# Fitting an antibody to a helical patch on a DUF559 protein

On this DUF559 domain-containing protein from Gimesia, the binding site mixes valines, isoleucines and a proline with charged and polar side chains. A binder has to cover the greasy parts without stripping water from their neighbors and leaving them unpaired.

The target sequence: MGLKKAKKKPDLESVFLKIWREVTGLPPPEREVQFHPTRKWRLDFAWLKQRVAVEIQGGTFLKGKTGHSSGVGIQRDCEKGNAATMLGWRVLHFTTQDLRKQPVQCCEQVIDLLNWRFKT

The starting antibody Fv: VH: QVQLVQSGAEVKKPGSSVKVSCKASGGSLKKNAISWVRQAPGQGLEWMGGIFPAIGYTNYAQKFQGRVTITADESTSTAYMELSSLRSEDTAVYYCAREILRVDPGTGRLSFGLEIWGQGTTVTVSS VL: QSALTQPASVSASPGQSITISCTGTSSDIGRYDYVSWYQQHPGKAPKLLIFDVSRRPSGVSHRFSGSKSGNTASLTISGLQAEDEADYYCASKVPDYRKVFGTGTKVTVL

Residues are numbered sequentially along each chain, and "heavy" and "light" mark the antibody's. All structures and changes in binding were computed, not measured.

At the start, heavy Phe52, Ala54, Ile55 and Tyr57 covered the area around target Glu22, Val23, Pro103 and Val104, while heavy CDR3 reached target Leu26, Ile111 and Asn115. Light Lys93 formed a salt bridge with target Glu108.

## Step 1: heavy Arg102Glu and Glu115Asp, light Asp96Asn

Predicted affinity decreased with these mutations. Heavy position 102 lost its faint contact with target Val23, heavy 115 stayed out of contact, and light Asn96 grazed target Gln102 as well as Gln105. These marginal contacts explained little, though swapping arginine for glutamate near an acidic surface may have hurt.

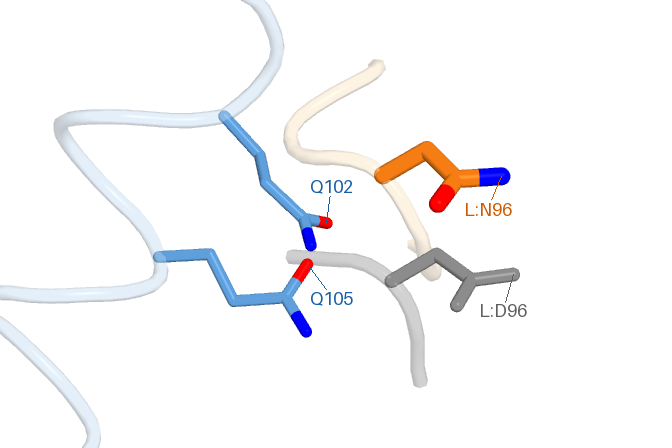
Light Asp96Asn near target Gln102 and Gln105, with the old side chain gray, the new one orange and target residues blue. The close-ups each come from a single predicted structure, whose polar contacts are dashed; the text follows the consensus of the predictions, so the two can differ.

## Step 2: heavy Lys30Arg and Arg102Tyr, light Asp96Tyr

This trio was predicted to destabilize the complex severely, and no reliable binding pose emerged. The original residues had at most brushed the target, so their contacts offered no explanation.

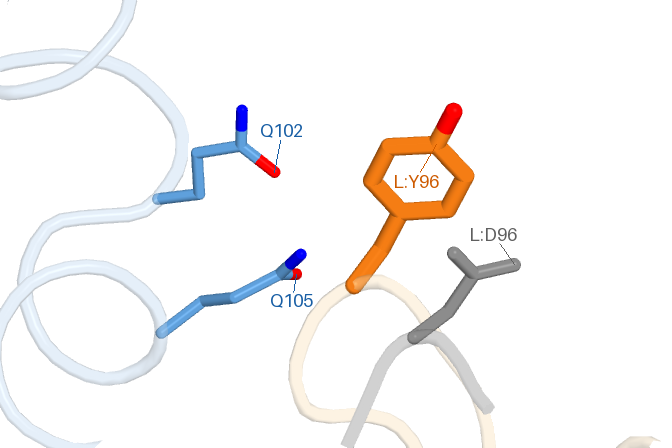
Light Asp96Tyr beside target Gln102 and Gln105.

## Step 3: heavy Ile55Met and Arg109Leu, light Tyr34Phe

Predicted affinity fell sharply, and the antibody could not be placed with confidence. Heavy Ile55 had rested against target Glu22 and Pro103, and heavy Arg109 against target Asn115. Light Tyr34 had hydrogen-bonded to target Asp112, which phenylalanine's side chain cannot do. Any of the three mutations could have been responsible.

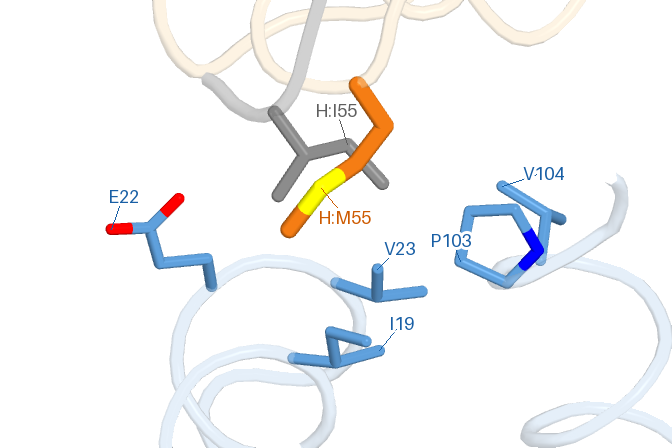
Heavy Ile55Met among target Ile19, Glu22, Val23 and Pro103.

## Step 4: heavy Leu110Val

This mutation alone caused a large decrease in predicted affinity. Leucine had nestled against target Glu108 and Ile111, whereas valine left the pose uncertain. Shorter and branched closer to the backbone, valine probably could not fill the same space.

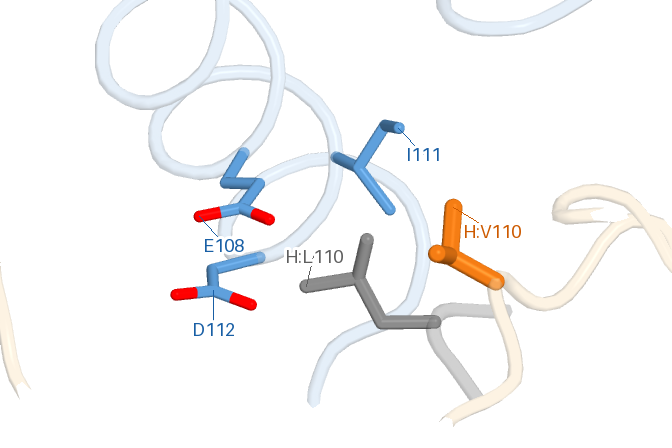
Heavy Leu110Val with target Glu108, Ile111 and Asp112.

## Step 5: heavy Tyr57Asp

Aspartate was predicted to stabilize the complex, and this variant replaced the start as the working design. Both side chains lay against target Pro103 and Val104, so those contacts did not explain the gain. Attraction to nearby target Lys101 was one possibility.

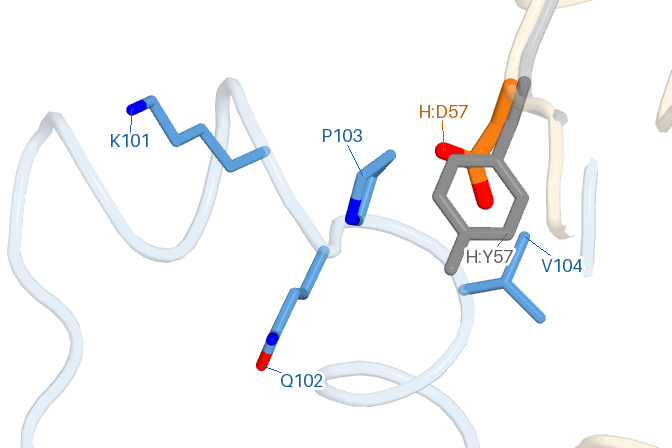
Heavy Tyr57Asp near target Lys101, Pro103 and Val104.

## Step 6: heavy Leu29Ile and Asp57Tyr, light Asp96Asn

Relative to the new working design, predicted affinity decreased. The restored heavy Tyr57 touched target Pro103 but not Val104, heavy 29 remained out of contact, and light 96 stayed marginal. The pose shifted, and losses elsewhere, including a salt bridge from heavy Arg102 to target Glu108, may have outweighed a new contact between heavy Ile55 and target Ile19.

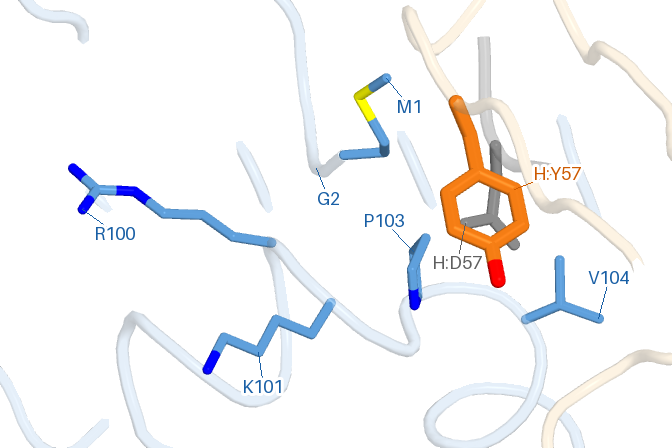
Heavy Asp57Tyr with target Arg100, Lys101, Pro103 and Val104.

## Step 7: heavy Val103Thr and Leu110Lys, light Tyr97Leu

Strong destabilization was predicted, with no trustworthy pose. Heavy Val103 had packed against target Thr24, Leu26 and Ile111, sharing the last with heavy Leu110, so polar replacements plausibly suited this greasy patch poorly. Removing the light Tyr97 ring from target Gln105 may also have mattered.

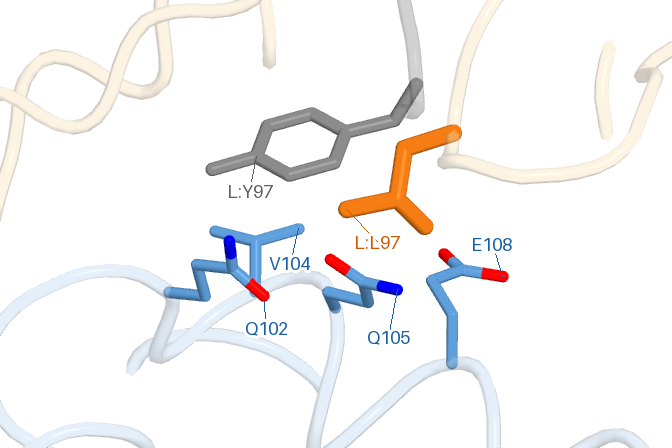
Light Tyr97Leu near target Val104, Gln105 and Glu108.

## Step 8: heavy Phe52Leu

Predicted affinity was essentially unchanged, and the mutation was not kept. Leucine only skimmed target Val23 and Val104, where the ring had sat snugly. A shifted pose apparently compensated: some contacts broke, but heavy Leu101 met target Val104 and heavy Arg109 paired with target Asp112.

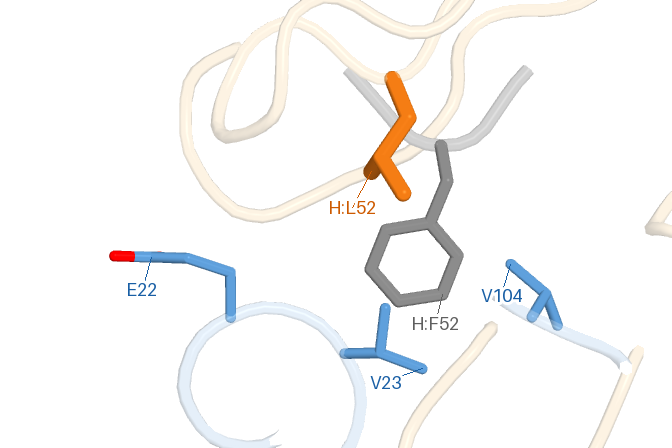
Heavy Phe52Leu beside target Glu22, Val23 and Val104.

## Step 9: heavy Phe52Leu and Gly108Arg, light Tyr34His

Together these increased predicted affinity, and all three entered the working design. Light His34 traded tyrosine's by then faint contact with target Asp112 for a hydrogen bond to target Glu108. Heavy Arg108 kept glycine's backbone hydrogen bond to target Asn115, and in the shifted pose heavy Lys31 gained a salt bridge to target Glu22. Heavy Leu52 again sat loosely and had been neutral alone, so the gain probably required one or both of its companions.

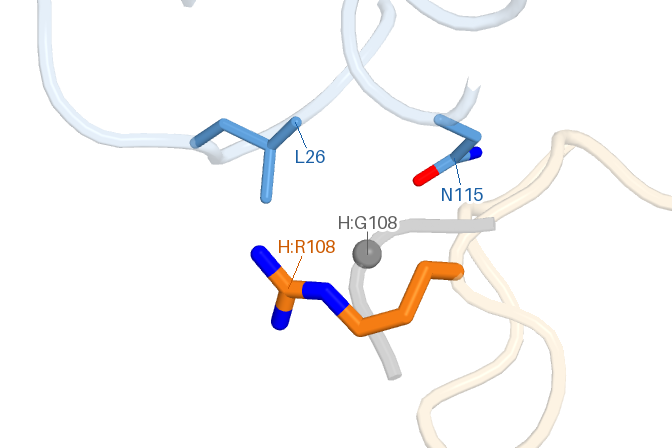
Heavy Gly108Arg with target Leu26 and Asn115.

## Step 10: heavy Val103Ile and Thr107Val, light Asp96Asn

These changes were predicted to destabilize the complex. Heavy Ile103 still met target Thr24 and Leu26, and heavy 107 still grazed target Asn115. Light Asp96 had by now settled in, hydrogen-bonding to the backbone of target Val104 and Gln105. Asparagine kept those bonds but lost contact with target Pro103. A negative charge may better suit the exposed backbone amides at this helix start, though the mutation was not tested alone.

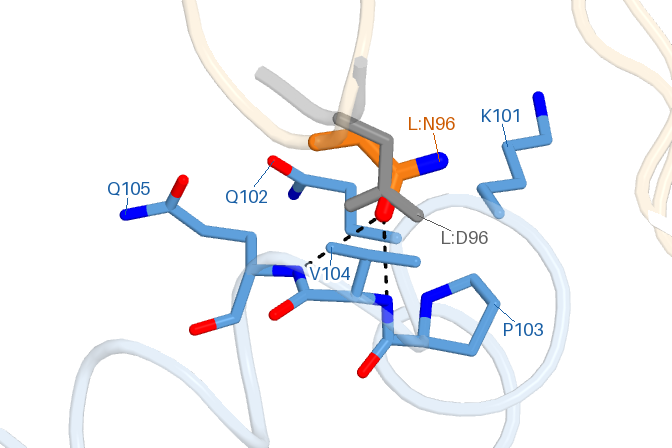
Light Asp96Asn beside target Gln102, Pro103, Val104 and Gln105.

## Step 11: heavy Arg108Lys and Leu110Phe, light Tyr32Val

The result was a decrease in predicted affinity. Heavy Lys108 preserved the backbone bond to target Asn115, while light 32 lost a glancing contact with target Gln105. Heavy Phe110 retained leucine's partners and added target Cys107, but a bulky ring can touch more without fitting better.

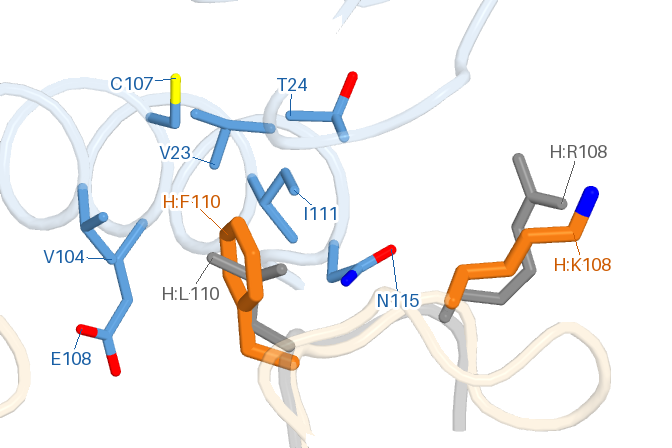
Heavy Leu110Phe and Arg108Lys among target Val23, Cys107, Glu108, Ile111 and Asn115.

## Step 12: heavy Arg108Pro and Phe112Trp, light Asp96Asn

Predicted affinity dropped steeply, leaving no dependable pose. Proline restricts the backbone and lacks an amide hydrogen, so it may have disrupted the bond to target Asn115. Tryptophan may have crowded target Val104 and Glu108, where heavy Phe112 had rested, and light 96 again lost its charge.

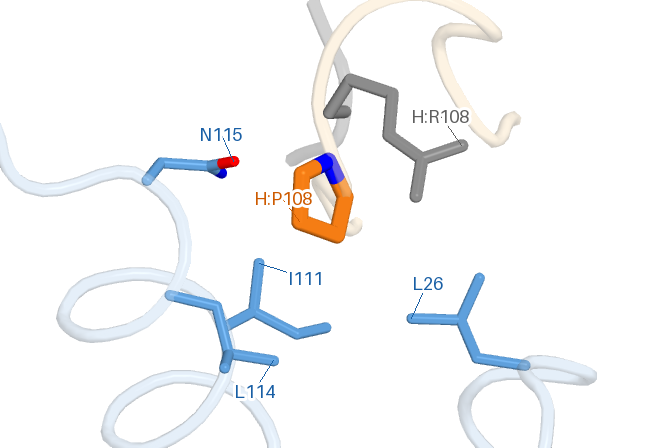
Heavy Arg108Pro, laid onto the earlier design's pose, near target Leu26, Leu114 and Asn115.

## Step 13: heavy Lys31Arg, Thr107Ile and Arg108Val

This combination was predicted to destabilize the complex greatly, and its placement was uncertain. The old residues had, respectively, paired with target Glu22, brushed target Asn115 and hydrogen-bonded to it. Adjacent branched hydrophobic residues might have distorted heavy CDR3, but no single cause could be identified.

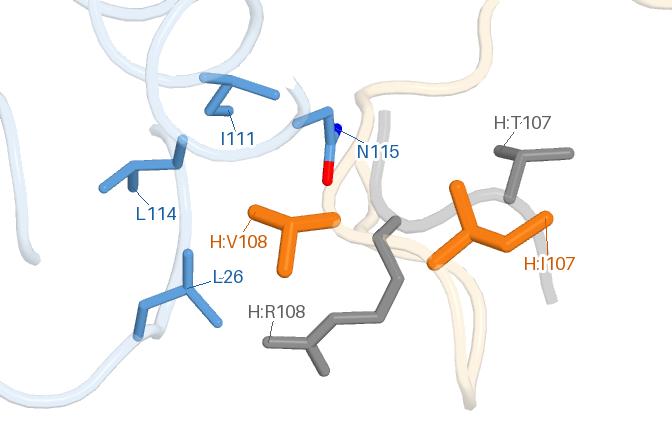
Heavy Arg108Val and Thr107Ile with target Leu26, Ile111, Leu114 and Asn115.

## Step 14: heavy Gly56Asp and Asp57Tyr, light Tyr97Ile

Predicted affinity increased, and all three mutations were kept. Where heavy Asp57 had touched only target Pro103, tyrosine also leaned on target Lys101 and hydrogen-bonded to its backbone. Light Ile97 maintained contact with target Val104, and the heavy Ala54 backbone gained a hydrogen bond to target Lys18.

Heavy Asp56 made no lasting contact, but it preserved the loop's negative charge. That could explain why restoring tyrosine fared better than in step 6, although other residues differed too.

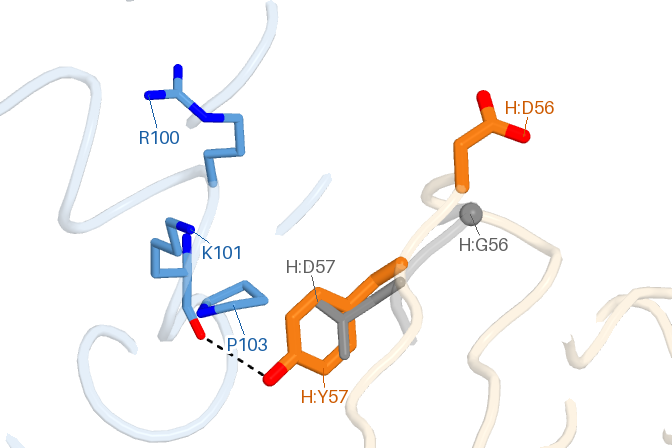
Heavy Asp57Tyr and Gly56Asp near target Arg100, Lys101 and Pro103.

## What this target wants

Step 14 produced the best design, with far higher predicted affinity than the start and a confidently modelled interface. It carried heavy Phe52Leu, Gly56Asp and Gly108Arg, plus light Tyr34His and Tyr97Ile.

Its sequence: VH: QVQLVQSGAEVKKPGSSVKVSCKASGGSLKKNAISWVRQAPGQGLEWMGGILPAIDYTNYAQKFQGRVTITADESTSTAYMELSSLRSEDTAVYYCAREILRVDPGTRRLSFGLEIWGQGTTVTVSS VL: QSALTQPASVSASPGQSITISCTGTSSDIGRYDHVSWYQQHPGKAPKLLIFDVSRRPSGVSHRFSGSKSGNTASLTISGLQAEDEADYYCASKVPDIRKVFGTGTKVTVL

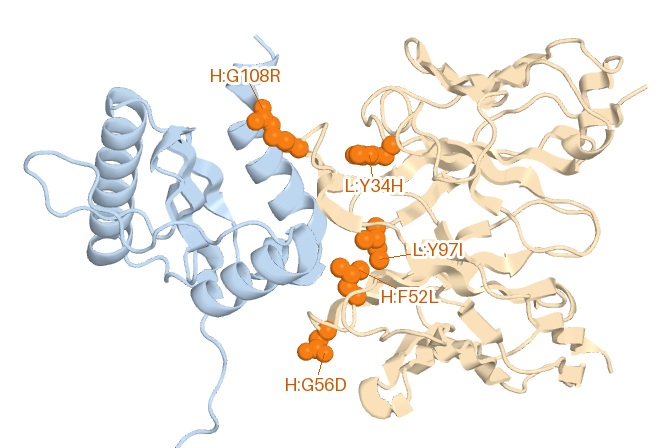
The whole final complex, with the target pale blue, the binder pale orange and side chains that differ from the start as orange spheres.

The predictions favored a well-fitted hydrophobic center: heavy Ile55 on target Ile19 and Pro103, heavy Val103 on target Thr24 and Leu26, heavy Phe112 on target Val104 and, most clearly, heavy Leu110 on target Val23 and Ile111.

Around it they favored polar partners: light His34 and Lys93 for target Glu108, light Asp96 for the backbone of target Val104 and Gln105, heavy Arg109 for target Asp112, and the heavy 108 backbone for target Asn115. Near target Lys101, they preferred heavy Tyr57 with an acidic neighbor.

They argued against shortening heavy Leu110. More tentatively, since these mutations came in groups, they disfavored polar or larger residues at heavy 103 and 110, proline or valine at heavy 108, and removing the charge at light 96.